# Reading a charged, crowded patch: a nanobody against a molybdopterin-dependent oxidoreductase

Some protein surfaces offer a binder one obvious handle. This one offers several that pull in different directions. Arginines and lysines call for negative charge, but aspartates sit close by and would repel it. Between them lie a tyrosine, small residues and stretches of exposed backbone that want shape and hydrogen bonds. A binder has to put the right chemistry in the right spot, often only a residue away from the wrong one.

The target is a molybdopterin-dependent oxidoreductase from Cytophagaceae, possibly just one domain of it. The binder is a nanobody, which reaches its target mainly through three loops, CDR1 to CDR3. Every structure and every outcome here is computed, not measured in a lab, so whether any of these designs really binds is unknown.

Target sequence: MHLYKQTKWLLLIFACSLIASNALSQSVSEKQGISVSGEVTKAISLKAADISTLKHIHVKAKDKDGAIHTYSGVPLITILEQAGVSLGSQLKGDNLSNFILINAADGYEVLFSLAEVDPEFTDRTILLADKQDGKPLPTGIGPYRIVIPAEKKHARWIRRVVSIQVLSAKQ

Starting nanobody: EVKLVESGGGLVQPGGSLRLSCAASGSVSGLFAIGWYRQTPGKQRDLVADIIRNGGIFYGDSVKGRFTISRDNTKNTVYLQMNSLKPEDTAVYYCYGRFHGDDDYWGQGTQVTVSS

Folding the sequences together gives this model.
């Protein structure tokens, strides 16, 4: 047998019921939006319809190709607030050692401290973008991408976002 | 440091099949994803299918059930079997590889034309 032929759907369904919880349902999970979990008041699963109802802003940013685009999306702090993450006046003391790990469908991961996403700590925007120049993001980039206009490198502009985990670096 | 070379494009009638190949050379062991994009005039490149590092496979909605991506690790080659082709599948097809989240490598592209 080889894993990626038509019979692989039966094996993938079987394997999903087995052991590995994080690798195998990538093709299915990209339609379900974004999950938020970890050190949160409530773990949530935001579907595309849920995200579309959140307040969107527009930012201009230069992509790696040198072209300036207008991105539309939800500020990352707004996503975290949906899950009740300790931010703003609550982001102090032990909570300052908290961070988020953002996962992409292709296994790429990036992290941000909570202070990096909080407007009480920074005027930089970290956007969960769902449109570029008025159009949905292309397949392979979207449906959701992190856009950070003020960041010089694009390595944290993670594509195909599927999950956000809130974690603690507390020793 | 990665080179990607496509082959197998051409002219085909609606309902026909084509198989694209992409030979990869260089350091391929660190790929996050390898696969195929396509581009029609006036549109952005769209992901057709890829194989991700953990072995998972993604297909774009418009090609699910018709296209099959596969990989021969002994030849460092990725294949796209395209069945039940439609005029809407006419595009330039690019092999791509993604390393380190923001390092994209692209082939030169191969034209696929589906017309009656």
């Amino acid at each position: 047998m080889h894993l990626y032929k038509q019979t692989k759907w039966l094996l993938l369904i079987f394997a999903c019921s087995l052991i590995a919880s994080n690798a195998l349902s990538q093709s299915v999970s990209e339609k379900q939006g974004i999950s938020v979990s970890g050190e949160v008041t409530k773990a949530i699963s935001l579907k595309a319809a849920d995200i579309s109802t959140l307040k969107h802003i527009h930012v201009k940013a230069k992509d790696k190709d040198g072209a300036i685009h207008t991105y539309s999306g939800v500020p990352l702090i707004t996503i975290l607030e949906q899950a009740g993450v300790s931010l703003g006046s609550q982001l102090k003391g032990d909570n300052l050692s908290n961070f988020i790990l953002i996962n992409a469908a292709d296994g790429y991961e990036v992290l941000f401290s909570l202070a990096e996403v909080d407007p009480e700590f920074t005027d930089r925007t970290i956007l969960l973008a769902d449109k570029q120049d008025g159009k949905p993001l292309p397949t392979g980039i979207g449906p959701y991408r992190i856009v950070i206009p003020a960041e010089k490198k694009h390595a944290r502009w993670i594509r195909r976002v599927v999950s956000i985990q809130v974690l603690s670096a507390k020793q | 440091e990665v080179k990607l070379v496509e082959s197998g494009g051409g002219l085909v009638q609606p309902g026909g099949s084509l198989r694209l190949s992409c030979a990869a050379s260089g350091s391929v062991s660190g790929l996050f994803a390898i696969g195929w994009y396509r581009q029609t005039p006036g549109k952005q490149r769209d992901l057709v299918a890829d194989i991700i590092r953990n072995g998972g496979i993604f297909y774009g909605d418009s090609v699910k059930g018709r296209f099959t991506i596969s990989r021969d690790n002994t030849k460092n080659t990725v294949y796209l079997q395209m069945n039940s082709l439609k005029p809407e599948d006419t595009a330039v097809y690019y092999c791509y590889g993604r390393f380190h989240g923001d390092d994209d490598y692209w082939g030169q592209g191969t034209q696929v034309t589906v017309s009656s």

Numbering simply counts along each chain as shown, not by an antibody scheme. In the starting model, the binder's Phe32 (CDR1) rests against target Gly107 and Tyr108, and its Asp50 (CDR2) pairs with target Arg160. In CDR3, Arg98 pairs with target Asp106 although target Arg159 is near, while Asp102 and Asp103 pair with target Lys64 and Asp104 with target Arg159. This is the first current lead.

## 1. Four changes in CDR1 and CDR3

The first variant is p.Phe32Lys/p.Arg98Ser/p.Gly101Phe/p.Asp104Gln, and it is predicted to diminish binding. The current lead stays. Phe32 had covered target Gly107 and Tyr108, Gly101 made only slight contact, and Arg98 and Asp104 each held a salt bridge. The model finds no dependable placement for the variant, so its new contacts can't be read. Giving up two charge pairs at once may contribute, but the four changes are not separated.

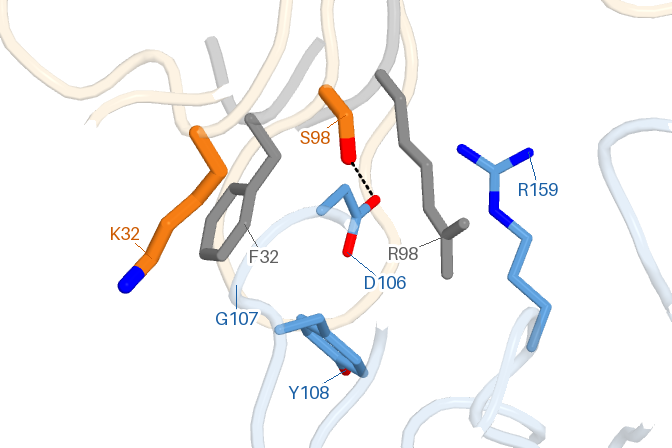
p.Phe32Lys and p.Arg98Ser near target Asp106, Gly107, Tyr108 and Arg159, with old side chains gray, new ones orange and target residues blue. Here and below, any dashes link polar atoms that lie close in one sampled model; a bond that most other predictions lack is treated as absent in the text.

## 2. A charge reversal at position 98

With p.Arg98Glu alone, predicted affinity is lower, and the current lead is unchanged. Arg98, in CDR3, sits between opposites: it pairs with target Asp106 and lies against target Arg159, a like charge. Glutamate would reverse both relationships. No reliable pose emerges, but repulsion between glutamate and target Asp106 is a plausible reason.

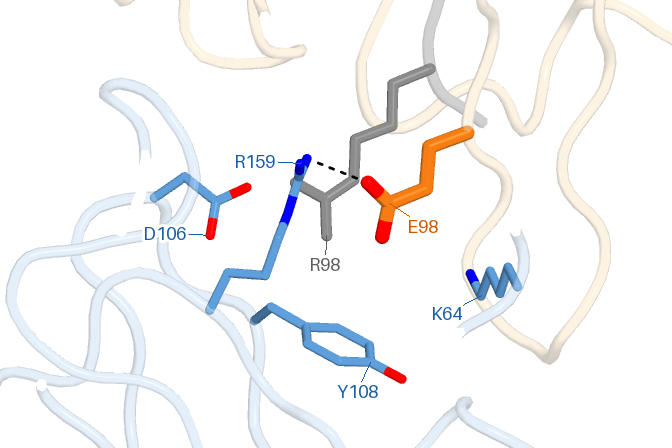
p.Arg98Glu, drawn with target Lys64, Asp106, Tyr108 and Arg159.

## 3. Four changes in CDR2 and CDR3

The variant p.Ile52Phe/p.Phe99Ile/p.His100Asn/p.Gly101Asp is predicted to boost binding by a large margin, and all four changes carry forward in the new current lead. The whole pose shifts. In CDR2, Ile52 touched only target Asp106, whereas Phe52 also reaches target Val28, Ala105 and Arg160. In CDR3, Ile99 lightly meets target Tyr108, and Asn100 lies against target Tyr108 and Ala155. Asp101 forms salt bridges with target Arg145 and Arg159, where glycine had no side chain to offer. Some older contacts go, including the salt bridge from Asp102 to target Lys64. A negative charge facing two arginines probably helps, though the group doesn't show how much each change matters.

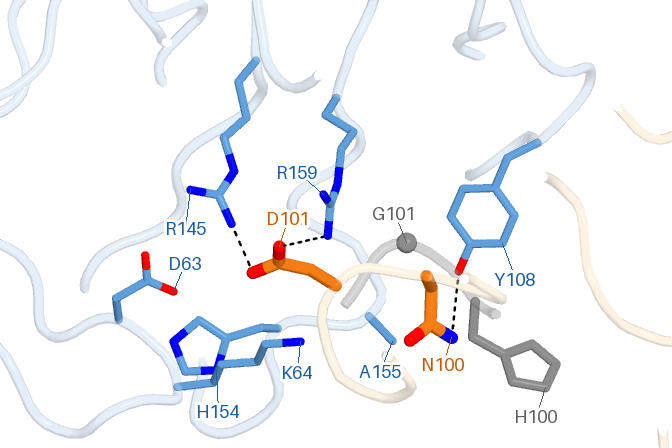
p.Gly101Asp and p.His100Asn, with the old binder laid onto the new pose, beside target residues including Lys64, Tyr108, Arg145 and Arg159.

## 4. Histidine for phenylalanine at position 32

Predicted affinity is higher with p.Phe32His, which joins the current lead. Phe32, in CDR1, rested on target Asp106, Gly107 and Tyr108. His32 stays against Asp106 and Tyr108, and its side chain also hydrogen-bonds to the backbone of both. The likely benefit is that histidine is aromatic and polar at once, so it can cover the surface and satisfy exposed backbone.

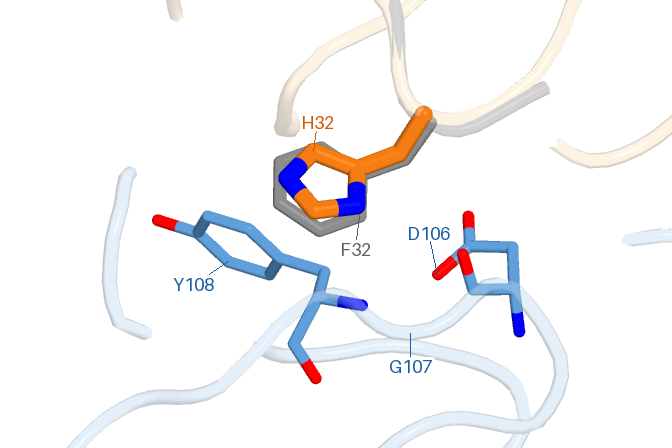
p.Phe32His beside target Asp106, Gly107 and Tyr108.

## 5. Threonine at position 57

The change p.Ile57Thr is predicted to diminish binding, so the current lead stays as it was. Ile57, in CDR2, pairs backbone to backbone with target Val28. Thr57 keeps no steady contact with the target, and His32 loses its hydrogen bonds to the backbone of target Asp106 and Tyr108. The missing backbone pairing is a reasonable suspect.

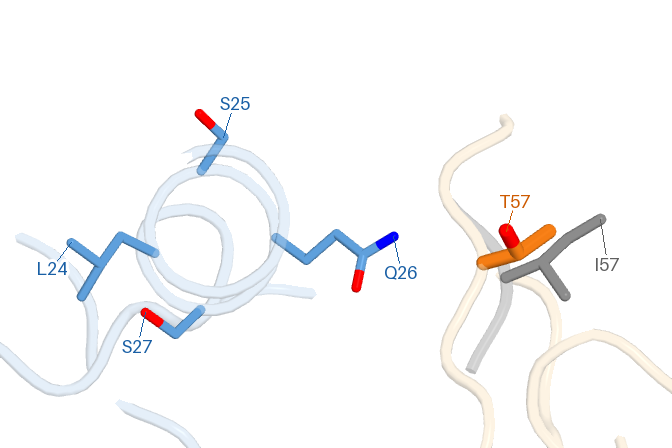
p.Ile57Thr near target Leu24, Ser25, Gln26 and Ser27.

## 6. Histidine at position 57

At the same place, p.Ile57His leaves predicted binding about level, and it is not carried forward. His57 keeps the backbone pairing with target Val28. Its side chain adds a hydrogen bond to the backbone of target Gln26 and lies against target Gln26 and Ser27. As with threonine, His32 loses its backbone hydrogen bonds. The new contacts at position 57 may offset that loss.

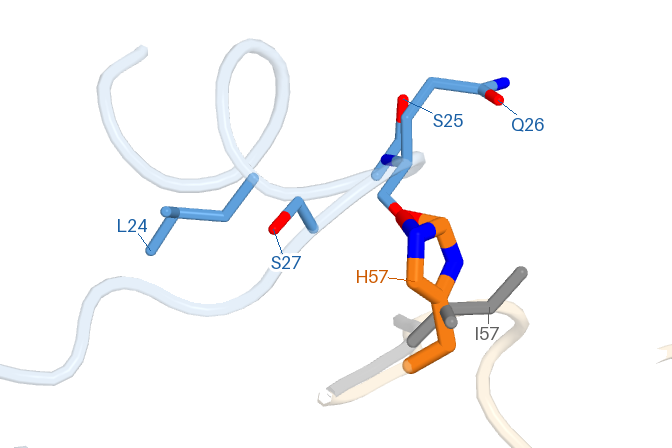
p.Ile57His near target Leu24, Ser25, Gln26 and Ser27.

## 7. Four changes in CDR1 and CDR2

For p.His32Asn/p.Phe52Leu/p.Gly56Ala/p.Ile57Thr, predicted affinity is lower, and the current lead holds. Asn32 still touches target Asp106 and Tyr108 but loses the hydrogen bonds to their backbone. Leu52 no longer reaches target Arg160, Ala56 gives up a slight contact, and Thr57 again loses the pairing with target Val28. Smaller side chains at 32 and 52 may cover the target less well, but no single change can be blamed.

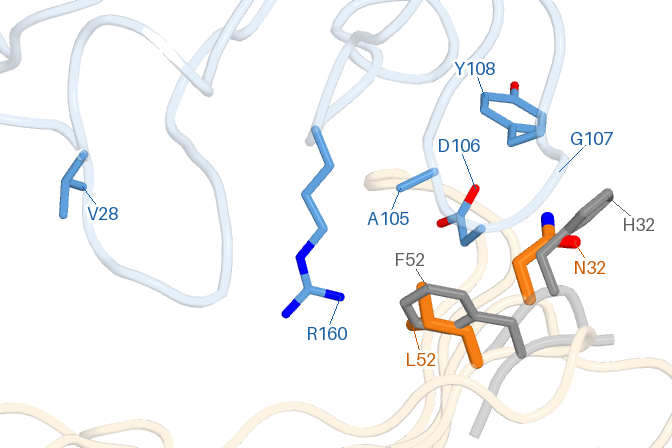
p.His32Asn and p.Phe52Leu among target residues including Ala105, Asp106, Tyr108 and Arg160.

## 8. Isoleucine at position 102

The single change p.Asp102Ile is predicted to diminish binding severely, so it is dropped. Asp102, in CDR3, nestles against target Lys153, His154 and Ala155, and its side chain hydrogen-bonds to the backbone of His154 and Ala155. Ile102 keeps contact with Ala155, and its own backbone bonds to target Lys64. The likely problem is that isoleucine's side chain cannot hydrogen-bond at all.

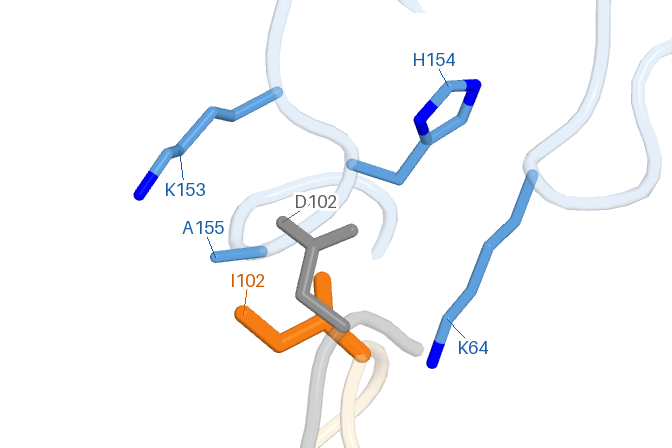
p.Asp102Ile beside target Lys64, Lys153, His154 and Ala155.

## 9. Four changes across all three loops

The variant p.His32Trp/p.Asn54Asp/p.Gly56Leu/p.Asp102Gln is predicted to bind far more weakly than the current lead, which remains in place. At stake are the backbone hydrogen bonds made by His32 and Asp102, and another from Asn54 to target Ala105. The model commits to no clear pose, so what replaces them is unknown. The much bulkier side chains at 32 and 56 may crowd the interface, but the cause can't be pinned to one change.

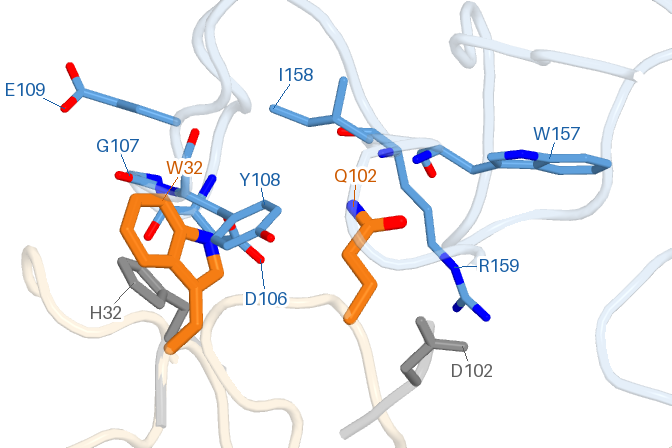
p.Asp102Gln and p.His32Trp, with the variant laid onto the earlier pose, near target residues including Asp106, Tyr108, Trp157 and Arg159.

## 10. Glycine at position 50

Removing a side chain with p.Asp50Gly gives a much lower predicted affinity, and the current lead is kept. Asp50, in CDR2, forms a salt bridge with target Arg160. Glycine has nothing with which to replace it, and the modelled pose is no longer trustworthy. Loss of that charge pair is the simplest explanation.

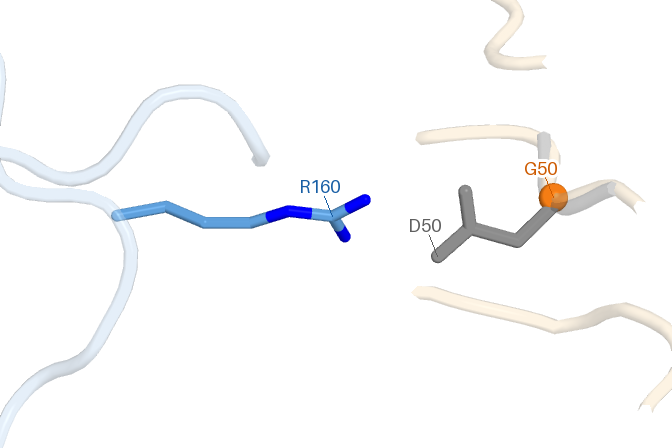
p.Asp50Gly, with the variant laid onto the earlier pose, beside target Arg160.

## 11. Arginine at position 103

With p.Asp103Arg, binding is predicted to diminish, and the change is not kept. Asp103, in CDR3, only grazes target Lys64, and Arg103 does the same. Elsewhere, His32 loses its backbone hydrogen bonds, while Asp104 gains a salt bridge with target Arg159. Placing a positive charge near a lysine is probably unfavorable.

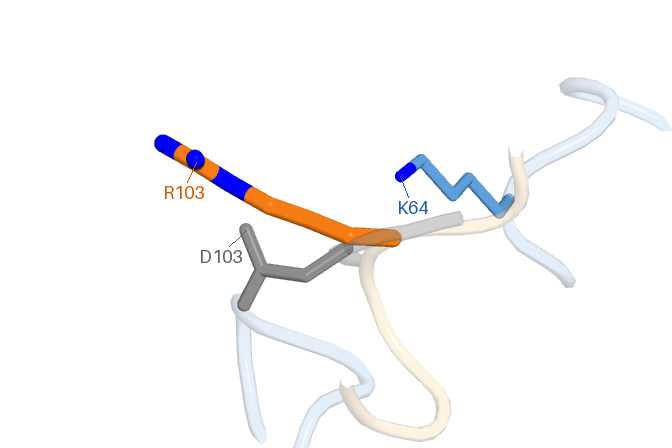
p.Asp103Arg beside target Lys64.

## 12. Four changes in CDR2 and CDR3

The variant p.Ile51Met/p.Asn54Ile/p.Tyr59Gln/p.Asp104Trp is predicted to diminish binding greatly, so the current lead stands. Position 51 has no steady contact before or after. Ile54 trades a hydrogen bond to the backbone of target Ala105 for contact with target Asp106 and Gly107. Gln59 keeps only a trace of Tyr59's contact with target Ser27. Trp104 swaps a salt bridge with target Lys64 for contact with target Arg159. Replacing polar groups with greasy ones at 54 and 104 may hurt, but the contacts don't single out a cause.

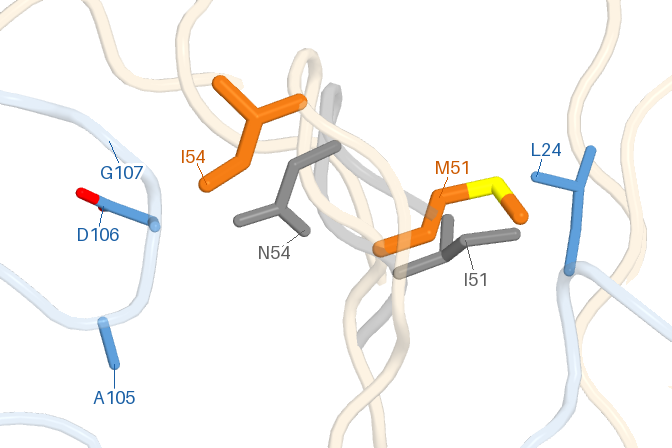
p.Asn54Ile and p.Ile51Met near target Leu24, Ala105, Asp106 and Gly107.

## 13. Tyrosine at position 98

Predicted affinity is higher with p.Arg98Tyr, and Tyr98 becomes part of the current lead. In the pose adopted since the third variant, Arg98 lies against target Arg159, positive beside positive. Tyr98 keeps that contact and adds a hydrogen bond to the same arginine. The gain plausibly comes from removing a like charge while keeping a large side chain that can hydrogen-bond.

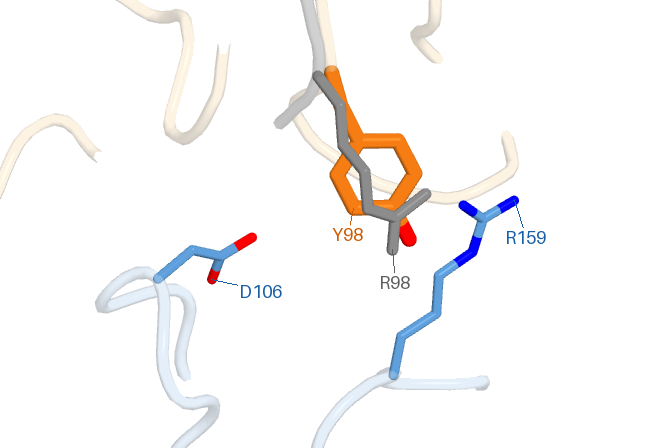
p.Arg98Tyr beside target Asp106 and Arg159.

## 14. Four changes in CDR1 and CDR2

The variant p.His32Asn/p.Ala33Gly/p.Phe52Leu/p.Phe58Asn is predicted to bind far less well, and none of it is carried forward. Asn32 again loses the backbone hydrogen bonds, and Gly33 loses a faint contact with target Asp106. Leu52 keeps only Asp106 of the three target residues that Phe52 covers. Asn58 leaves target Glu30 and Thr139 for a slight touch on target Arg160. The loss of aromatic surface is a likely contributor, though the changes came together.

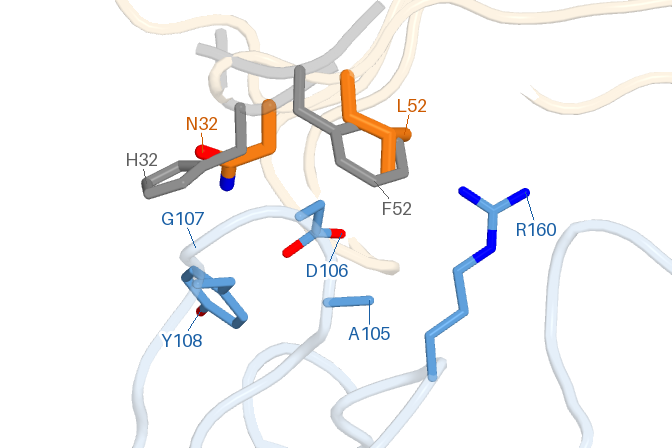
p.His32Asn and p.Phe52Leu among target Ala105, Asp106, Gly107, Tyr108 and Arg160.

## 15. Glutamine at position 101

On its own, p.Asp101Gln is predicted to diminish binding by a wide margin, so Asp101 stays. Asp101 forms salt bridges with target Arg145 and Arg159, despite target Asp63 lying close by with the same charge. Gln101 finds other partners, including hydrogen bonds to target Asp106 and Arg159, but both salt bridges go. Glutamine is polar but uncharged, which probably makes it a poor substitute between two arginines.

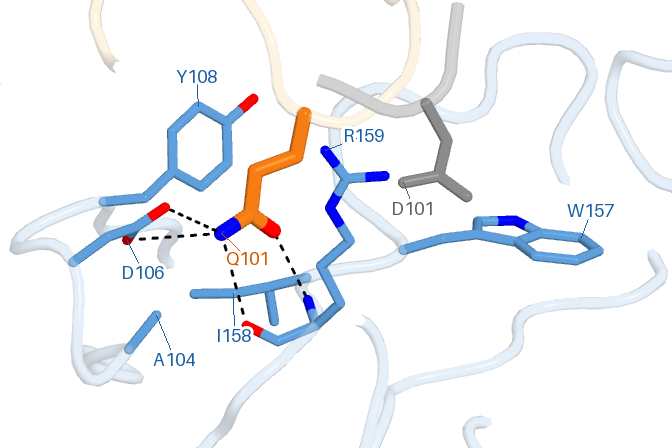
p.Asp101Gln, with the old binder laid onto the new pose, near target residues including Asp106, Tyr108 and Arg159.

## 16. Serine at position 96

The change p.Tyr96Ser gives a far lower predicted affinity, and the current lead is unchanged. Tyr96, at the start of CDR3, hydrogen-bonds to target Arg159. Ser96 reaches nothing steadily, and Tyr98 loses its own hydrogen bond to that arginine. Serine lacks tyrosine's large ring, and that missing bulk may matter as much as the missing hydrogen bond.

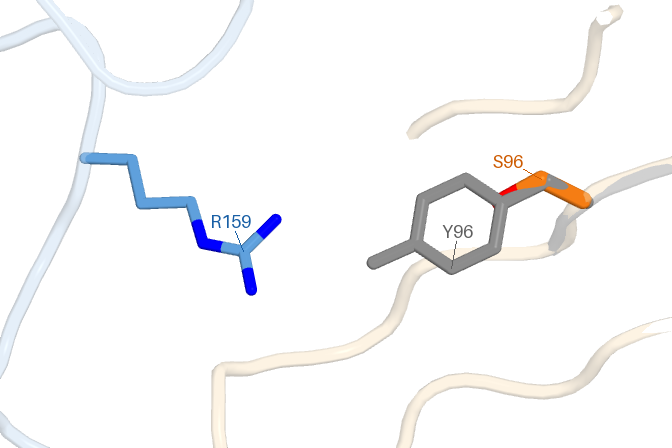
p.Tyr96Ser beside target Arg159.

## 17. Four changes in CDR2 and CDR3

Predicted binding is essentially unchanged with p.Gly55Leu/p.Ile57Leu/p.Tyr96Phe/p.Asp104Asn, and the current lead is retained. Positions 55 and 57 made only slight contacts, and little changes there. Phe96 loses the hydrogen bond to target Arg159 but keeps an aromatic ring. Asn104 gives up the salt bridge with target Lys64, and Asn54 loses its hydrogen bond to target Ala105. Meanwhile Asp102 picks up a salt bridge with Lys64, which may compensate for the one lost at 104.

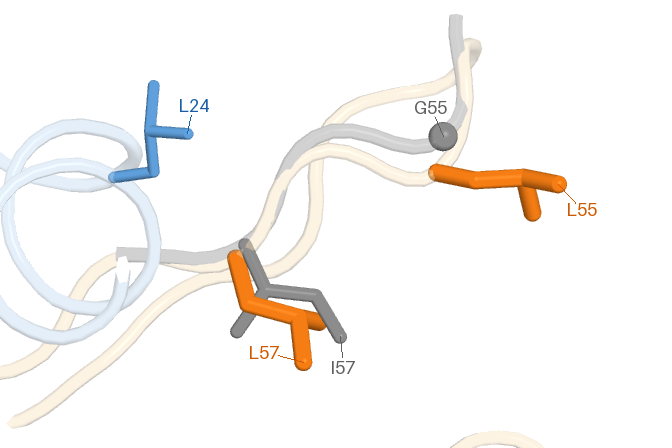
p.Ile57Leu and p.Gly55Leu near target Leu24.

## 18. Four changes in CDR2 and CDR3

The variant p.Phe52Tyr/p.Gly56Gln/p.Phe58Ala/p.Asn100Ile is predicted to diminish binding strongly, and the current lead survives. Phe52 covers target Ala105, Asp106 and Arg160, while Phe58 covers target Glu30 and Thr139. Asn100 hydrogen-bonds to target Tyr108, and Gly56 adds little. The variant's pose is too uncertain to show what follows. Alanine's small size and isoleucine's inability to hydrogen-bond through its side chain may both count against it.

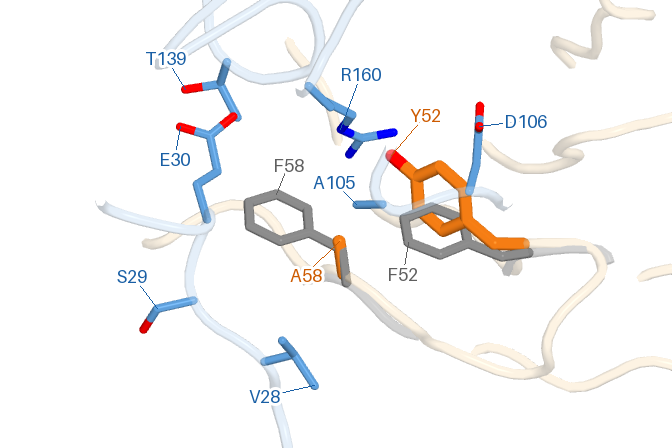
p.Phe52Tyr and p.Phe58Ala, with the variant laid onto the earlier pose, near target residues including Glu30, Ala105, Asp106, Thr139 and Arg160.

## The best design

The overall best is the lead set by the thirteenth variant. It differs from the start by p.Phe32His, p.Ile52Phe, p.Arg98Tyr, p.Phe99Ile, p.His100Asn and p.Gly101Asp, and its predicted affinity is far higher.

Final nanobody: EVKLVESGGGLVQPGGSLRLSCAASGSVSGLHAIGWYRQTPGKQRDLVADIFRNGGIFYGDSVKGRFTISRDNTKNTVYLQMNSLKPEDTAVYYCYGYINDDDDYWGQGTQVTVSS

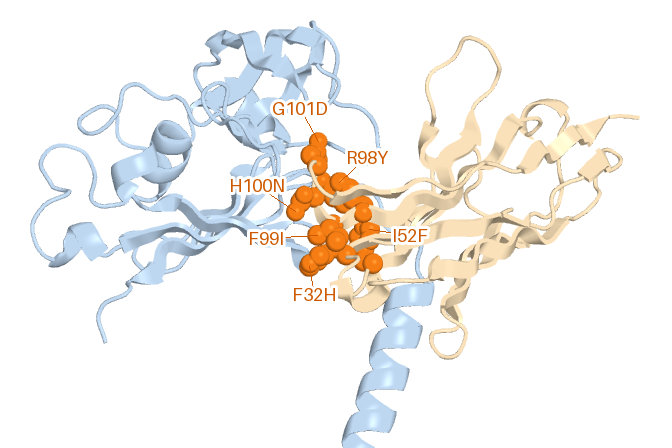
The whole final complex, with the target pale blue, the binder pale orange and the side chains that differ from the start shown as orange spheres.

## What this target wants from a binder

The predictions favor negative charge at three binder positions, each tested alone. Asp50 faces target Arg160, Asp101 faces target Arg145 and Arg159, and Asp102 holds the backbone of target His154 and Ala155. Losing any of them is predicted to cost a great deal. Asp104 looks more replaceable, since asparagine is tolerated there within a group.

Around target Arg159, they favor large aromatic side chains. Tyrosine at 98 is expected to beat arginine, and glutamate did poorly there in the starting pose. At 96, serine is strongly disfavored, while phenylalanine passes within a group, so the ring may matter more than the hydrogen bond.

Position 32 suits a side chain that is both aromatic and polar, and histidine is predicted to improve on phenylalanine. Phenylalanine at 52 and 58 and asparagine at 100 look useful, but their replacements were only tried in groups. Position 57 is more forgiving, accepting histidine and, within a group, leucine, but not threonine.

What to avoid is mostly a matter of neighbors: positive charge near target Lys64 or Arg159, greasy side chains where Asp102 meets backbone, and small residues where a ring or a charge does the work.